# Mutating a minibinder against an OB-fold putative lipoprotein

The target is an OB-fold putative lipoprotein from Enterobacteriaceae, or possibly one domain of it: MFQGATSLYTAEEVYSRFKEHEFRATNDFKKCRLMVTGKIKKIGTVTFSKNPLVTLYISGSNEGLKFIFENTDYNNDKVAKLNVGDTVIIAGWNARPGTFEGIFLGKVRTSS

The starting design is a 78-residue minibinder: PSIKDILKLMRKAIAGDFLAMAKAFMDVYEMMEENGIKRMRLIAERIVNGRLYRAILTAYRDKNGNIRIRLRIFEVPQ

A model of the two together, with the target as the first chain:
């Protein structure tokens, strides 16, 4: 049973909070599950790892907003169906400056 | 997605199913995009361990056109 409130954040909102006050944003999102929507900038893996890394576009930022997923067949199959430019909703956990652990990823863009 | 399916996901979210909650957000987002919906309000209820809980999902387009979604879950006194 859950009680409380959960909101959908834009990637821009999340990123701007870290840029405004990194320590406060880390505390605000620590041990917090949040829903983030954004546009895929890059799909890859963590350096020296097979863990999928999905980066969301942030205007004016080269780094973007990063989500690291566990290296599982399920996650790999989900990520393999994504393209740069796709709009997605990602559920994240355990925020760090500019990086989250990805729990859920869903493509929200559909063909007309 | 259908309203009935979203309500079912909201009832699962009341029971602690975070992935169902995430799917509900995705389905609402897609429904609003595909159908040009500007506002939605959905209410689901579920009894868990003899206590009544209510989930209220509200969604709207802000002034910049961004879809905003909020889900509130709380116990309802019986």
């Amino acid at each position: 049973m859950f009680q409380g409130a959960t909101s959908l954040y834009t990637a821009e909102e999340v990123y701007s909070r870290f840029k405004e006050h990194e320590f406060r944003a880390t505390n605000d999102f620590k041990k917090c599950r949040l829903m983030v929507t954004g546009k895929i900038k890059k799909i890859g893996t963590v350096t020296f790892s097979k863990n999928p890394l999905v980066t969301l576009y942030i205007s004016g930022s080269n780094e973007g907003l990063k989500f690291i997923f566990e290296n599982t067949d399920y996650n790999n199959d989900k990520v393999a169906k994504l393209n740069v430019g796709d709009t997605v909703i990602i559920a994240g956990w355990n925020a760090r400056p500019g990086t989250f652990e990805g729990i859920f990823l869903g493509k929200v863009r559909t063909s007309s | 997605p259908s309203i009935k399916d979203i309500l079912k996901l909201m009832r699962k979210a009341i029971a602690g199913d975070f992935l169902a909650m995430a799917k509900a957000f995705m389905d609402v987002y897609e429904m609003m995009e595909e159908n040009g919906i500007k506002r939605m309000r959905l209410i689901a209820e579920r009894i868990v361990n003899g206590r009544l809980y209510r989930a209220i999902l509200t969604a709207y387009r802000d002034k910049n056109g961004n879809i905003r979604i909020r889900l509130r879950i709380f116990e309802v006194p019986q």

Every structure and binding outcome described here is computed rather than measured.

The site has two parts. One is an exposed strand edge near the target's N-terminus. Binder strand 3 pairs with it, with I69, L71 and I73 making backbone hydrogen bonds to target L8, T6 and G4. Beside this pairing, binder R68 forms a salt bridge with target E13.

The other part is a largely hydrophobic sheet face that includes target M35, I89, A91, I103 and F104. Binder helix 2 lies across it, contacting the target through F18, L19, M21, A22, F25, M26, Y29 and E30.

Each mutant is made from, and compared with, the template, meaning the best design so far.

## M21->K and K38->Y

Together, M21->K and K38->Y cause a large predicted loss. Binder M21 rests against target T6, while K38, in a loop, has no lasting contact. The mutant cannot be placed reliably on the target, so its contacts are unknown. A charge in the helix's packing face is the likelier culprit, although the mutations are not separated.

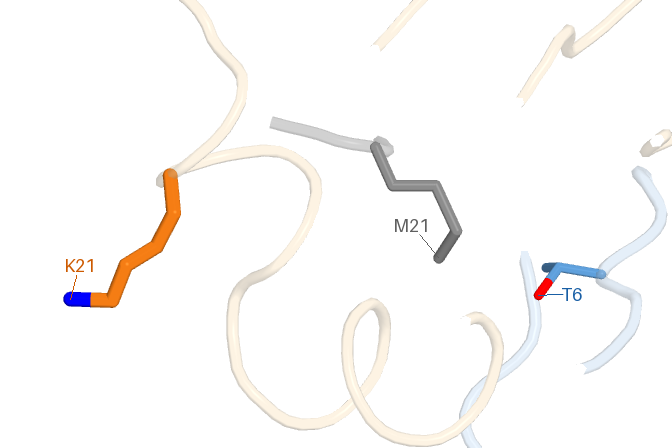
M21->K overlaid on the template's pose near target T6, with the old side chain gray, the new one orange and target residues blue. The close-ups each come from a single predicted structure, whose polar contacts are dashed; the description keeps to bonds found in a majority of the models.

## F18->K, M21->E and A22->T

Predicted affinity decreases sharply with F18->K, M21->E and A22->T. In the template, F18 lies against target R33, M35, A91 and I103, M21 against target T6, and A22 against target M35 and F104. No dependable complex emerges for the mutant, probably because burying charged and polar groups on this surface means stripping away their water with little in return.

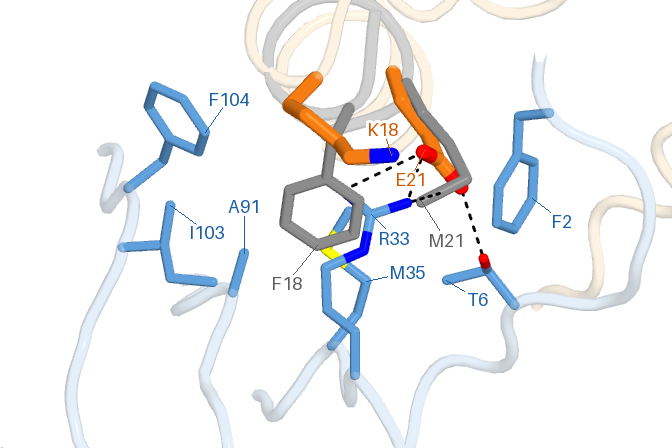
F18->K and M21->E with target F2, T6, R33, M35, A91, I103 and F104.

## I14->L, D17->L and R70->L

The combination of I14->L, D17->L and R70->L is predicted to be very damaging. Binder I14 shares a backbone hydrogen bond with target F2, D17 has no steady partner, and R70 only grazes target A5, T6 and S7. Leucine could make the same backbone bond, so these contacts do not explain why the binding mode becomes uncertain.

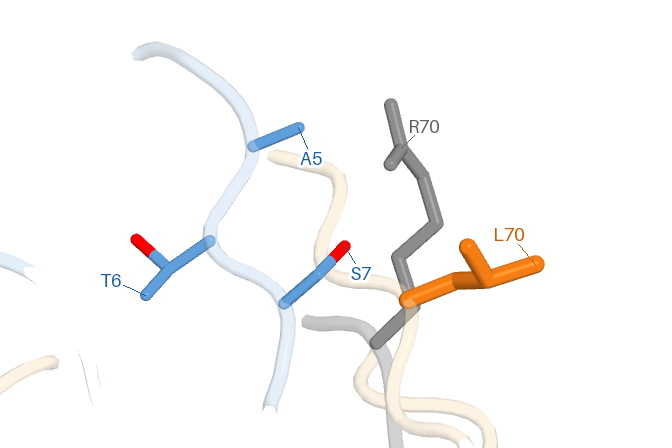
R70->L superimposed on the template's pose beside target A5, T6 and S7.

## F25->S

With F25->S alone, computed binding goes down steeply. The binder's phenyl ring covers target T6, S7, L8 and M35, where the edge strand meets the sheet face. Serine is too small and polar to fill that space, and the model no longer settles on a convincing complex. This suggests that F25 is an anchor.

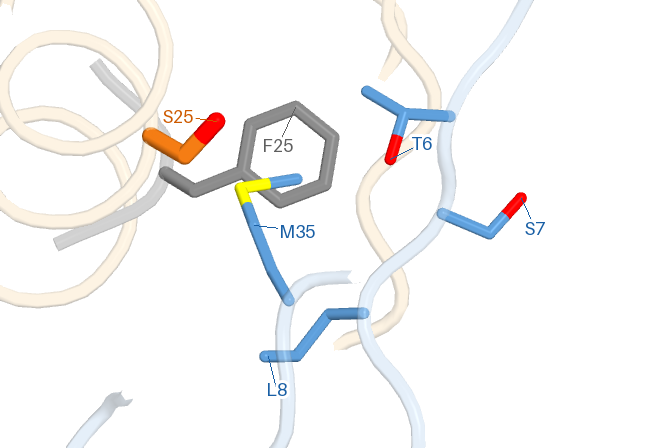
F25->S with target T6, S7, L8 and M35.

## G16->D and F18->V

Pairing G16->D with F18->V is computed to be highly unfavorable. Binder G16 brushes target M1 and F2, and F18 spans the patch around target M35 and A91. The mutant's placement is unreliable. Valine has less reach than phenylalanine, and aspartate may strain a loop built around glycine, so either could be responsible.

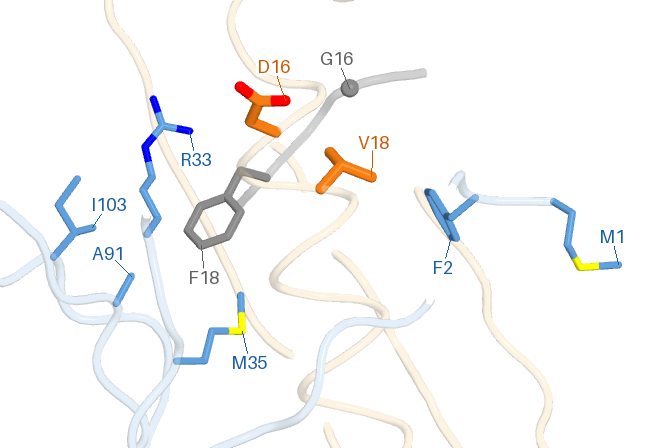
F18->V and G16->D with target M1, F2, R33, M35, A91 and I103.

## F18->Y, M21->L and R72->P

A large predicted loss follows F18->Y, M21->L and R72->P. Tyrosine brings a hydroxyl to the mostly nonpolar patch under binder F18, and leucine reshapes the side chain over target T6. Binder R72 hardly meets target G4 and A5, but proline there could distort the pairing strand. Without a trustworthy structure, these explanations remain open.

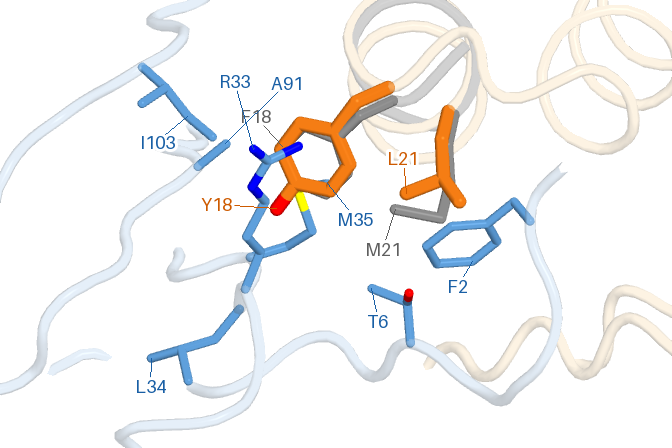
F18->Y and M21->L with target F2, T6, R33, L34, M35, A91 and I103.

## E30->Q and R70->H

Predicted affinity increases sharply with E30->Q and R70->H, and this mutant becomes the template. Binder Q30 keeps the glutamate's packing against target V108 and adds a hydrogen bond to the backbone of target K107. An amide can donate a hydrogen bond, which a carboxylate cannot.

Binder H70 hydrogen-bonds to target S7, which the arginine only skimmed, and binder K23 now meets target F104. Either mutation could account for the gain.

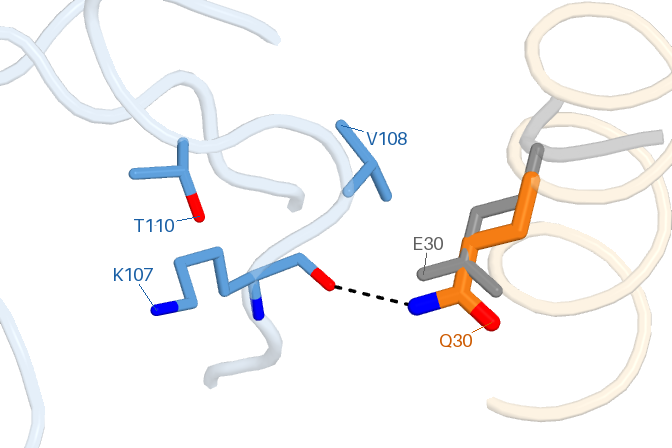
E30->Q with target K107, V108 and T110.

## L71->F

L71->F is computed to be unfavorable. The backbone bond from binder position 71 to target T6 survives, but other contacts go: binder I14 loses its bond to target F2, L19 leaves target I103, and M21 leaves target F2. The larger ring may be pushing the binder's helices out of position.

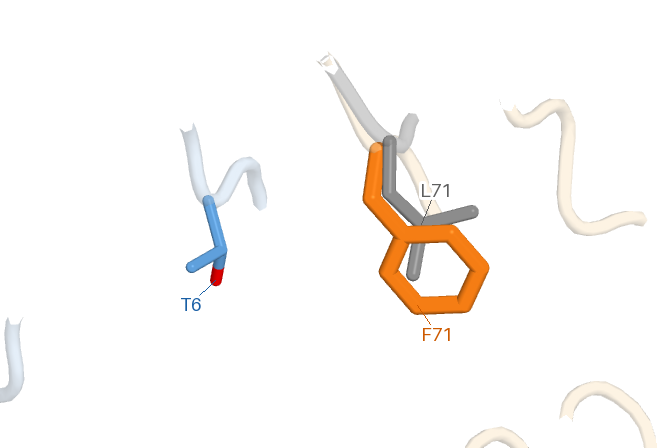
L71->F beside target T6.

## F25->M, I67->L and L71->R

Computed binding goes far down with F25->M, I67->L and L71->R, and no credible pose remains. Binder I67 has only a glancing contact with target L8, so suspicion falls on the other two. Methionine replaces the ring over target T6 to L8, while arginine puts a bulky, charged side chain on the residue paired with target T6.

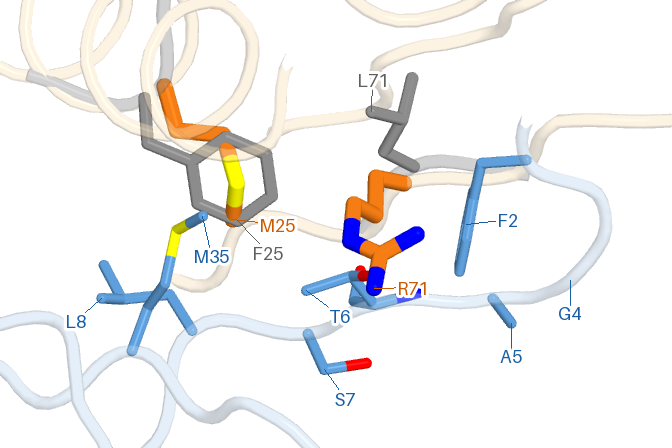
F25->M and L71->R overlaid on the template's pose, with target F2, G4 to L8, and M35.

## A22->F

A22->F gives a predicted gain and is carried forward. The binder's alanine reached only target M35 and F104, whereas phenylalanine also reaches I89, A91 and L105, apparently filling spare hydrophobic space.

Its neighbors adjust. Binder F18 picks up target F104, M26 trades target F104 for I89, and Q30 bonds to the backbone of target R109. Binder L19 and K23 give up target I103 and F104, respectively.

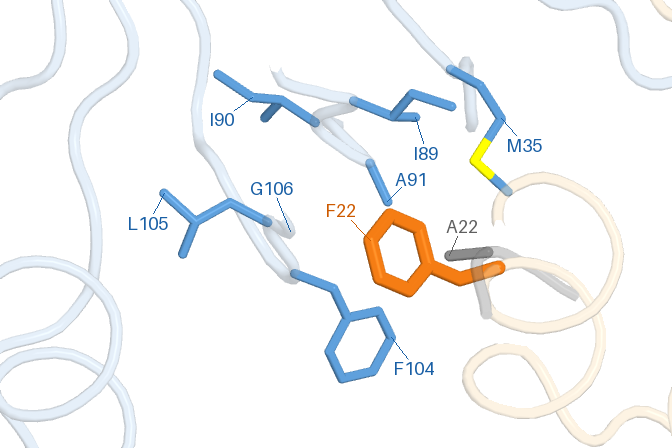
A22->F among target M35, I89, I90, A91, F104, L105 and G106.

## Y29->W, M31->F and F74->A

The mutant carrying Y29->W, M31->F and F74->A is predicted to be advantageous, and all three mutations enter the template. Binder W29 retains the tyrosine's contacts with target L8, I89 and V108, extends to T37 and T87, and hydrogen-bonds to the R109 backbone. A helical turn away, binder E33 engages target R109 and T110, while binder Q30 and N66 stop packing against target R109 and T10, respectively.

Binder position 31 has no persistent contact before or after, and position 74 still only brushes target Q3. The broader indole is thus the most plausible contributor, though it is not tested alone.

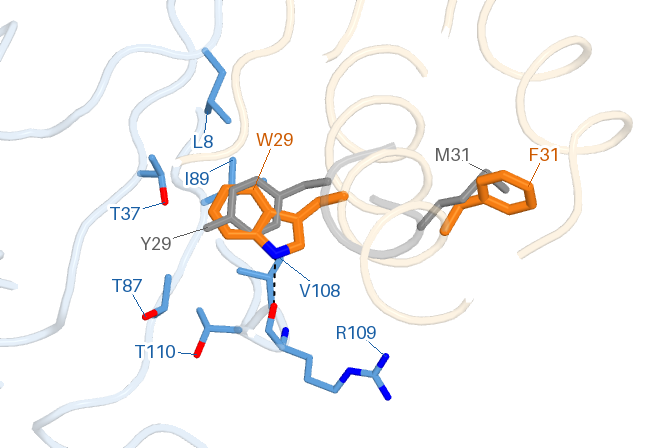
Y29->W and M31->F with target L8, T37, T87, I89, V108, R109 and T110.

## F25->M

On its own, F25->M decreases predicted affinity. Methionine touches the same target residues as phenylalanine, T6, S7, L8 and M35, so the contacts alone do not explain the loss. Taken with the serine result, it suggests that a broad, rigid ring fits here better than a small or flexible side chain.

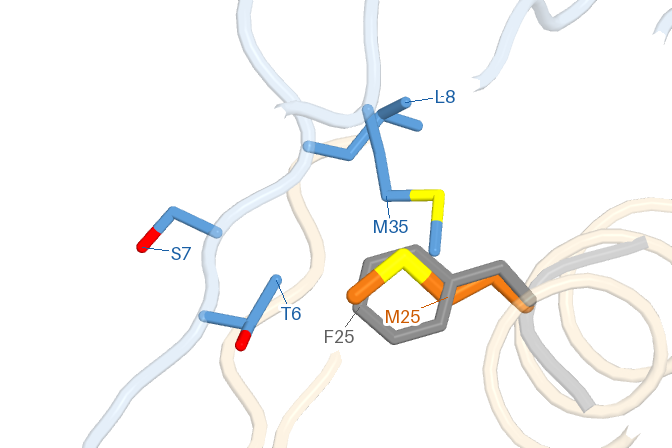
F25->M against target T6, S7, L8 and M35.

## G16->P, I69->T and A74->I

G16->P, I69->T and A74->I together bring a heavy predicted loss. Binder I69 both pairs with and packs against target L8, and threonine would offer less nonpolar surface there. Binder G16 and A74 scarcely reach the target, though proline could bend the loop leading into helix 2. The mutant has no well-defined pose to help distinguish these effects.

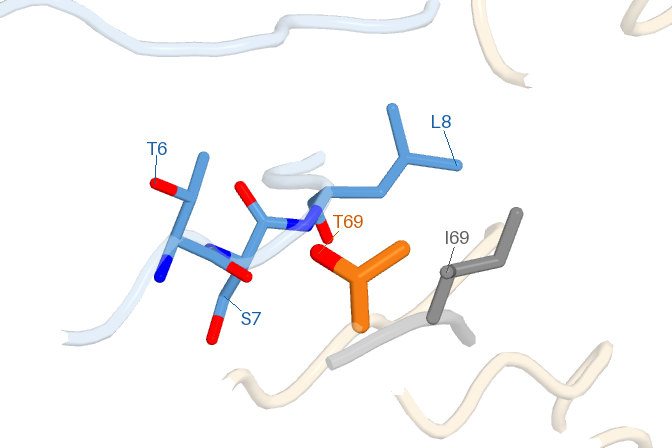
I69->T laid over the template's pose near target T6, S7 and L8.

## M21->F and Y53->V

Computed binding goes down with M21->F and Y53->V. Binder F21 meets target F2, T6 and M35, just as methionine does in the current template. Binder Y53 touches target M1 and Q3, but valine reaches only M1. The missing contact may matter, or the new ring may crowd its surroundings.

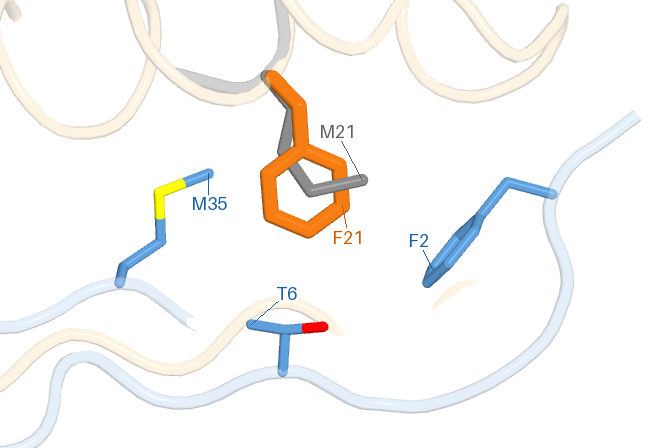
M21->F with target F2, T6 and M35.

## H70->R

The reversion H70->R is predicted to be tolerated, with essentially no change, and the template keeps histidine. In this setting arginine also hydrogen-bonds to target S7. That points to E30->Q as the main source of the earlier joint gain, with the caveat that the template has changed since then.

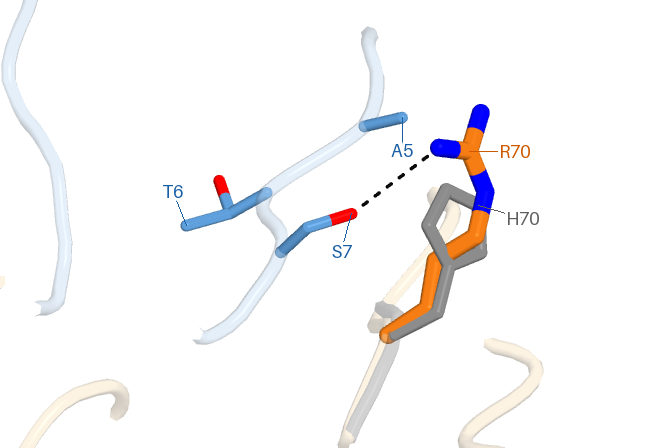
H70->R beside target A5, T6 and S7.

## R61->L and R68->D

R61->L with R68->D is predicted to be severely damaging, leaving the binder's position unresolved. Binder R68 forms the salt bridge with target E13, and aspartate would set like charges against each other. Binder R61 only skims target S111, so the charge reversal is the more likely cause, though it is not isolated.

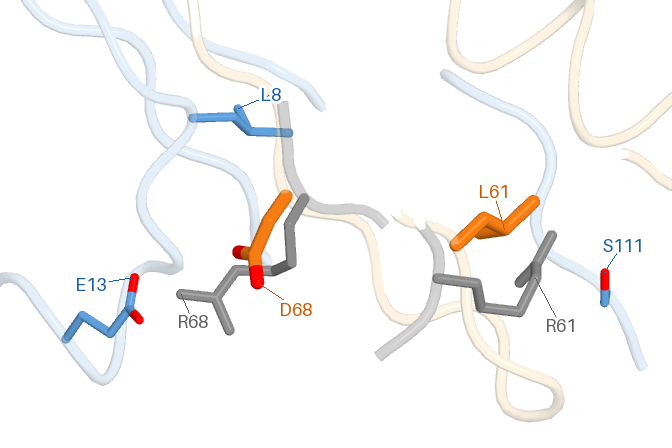
R68->D and R61->L superimposed on the template's pose, with target L8, E13 and S111.

## E33->R and E75->L

Predicted affinity decreases with E33->R and E75->L. In the template, binder E33 lies along target R109, T110 and S111, hydrogen-bonding with R109 and S111. Arginine makes only marginal contact there, perhaps repelled by target R109, and binder W29 loses its packing against target L8, T37 and T87. Binder L75 preserves the bond to target Q3, which uses the binder's backbone, so position 33 looks the more important.

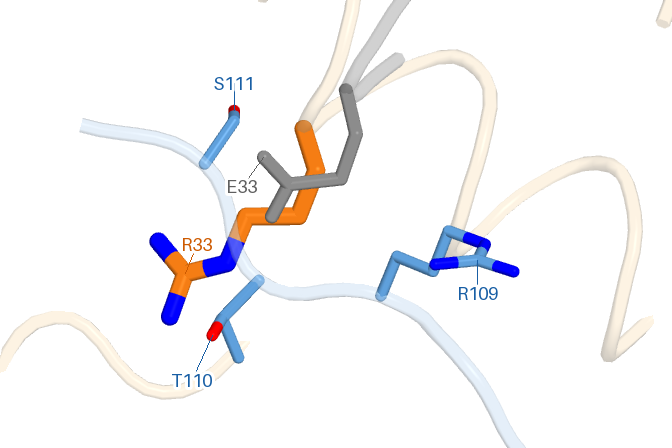
Binder E33->R with target R109, T110 and S111.

## The final design and what the target wants

The best design carries A22->F, Y29->W, E30->Q, M31->F, R70->H and F74->A. It shows a large predicted gain over the start, and its interface is modelled with confidence.

Its sequence is: PSIKDILKLMRKAIAGDFLAMFKAFMDVWQFMEENGIKRMRLIAERIVNGRLYRAILTAYRDKNGNIRIHLRIAEVPQ

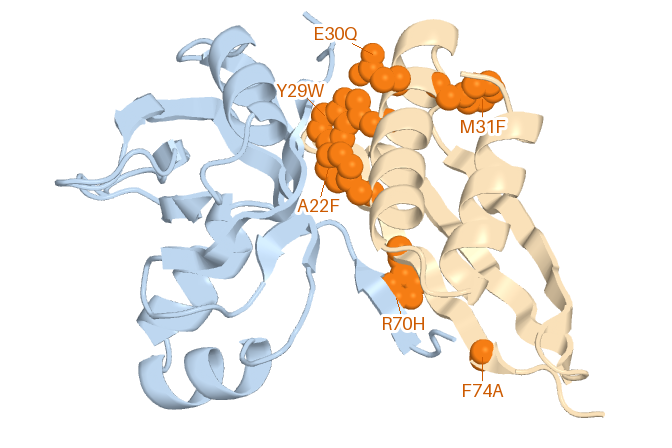
The final complex, with the target pale blue, the binder pale orange and side chains that differ from the start as orange spheres.

The predictions favor a binder that pairs a strand with the target's exposed edge and covers the adjacent sheet with an aromatic-rich helix. On that helix they favor phenylalanine at 25 over target T6 to L8 and M35, and phenylalanine at 22 among target M35, I89, A91 and F104. F18, M21 and W29 extend this nonpolar face, although their support comes from combined mutations. Toward the helix's end, hydrogen-bonding side chains appear to suit the target's C-terminal loop, with glutamine at 30 and glutamate at 33.

Along the binder's strand, the modelled interface relies on backbone pairing at 69, 71 and 73. It favors leucine over phenylalanine at 71, and probably a hydrophobic side chain at 69 and a positive one at 68, opposite target E13. Position 70 accepts histidine or arginine.

The predictions argue most directly against giving up the ring at binder position 25. With less certainty, they also discourage charges at 18, 21 or 71, charge reversals at 33 or 68, replacing G16, and proline in the pairing strand.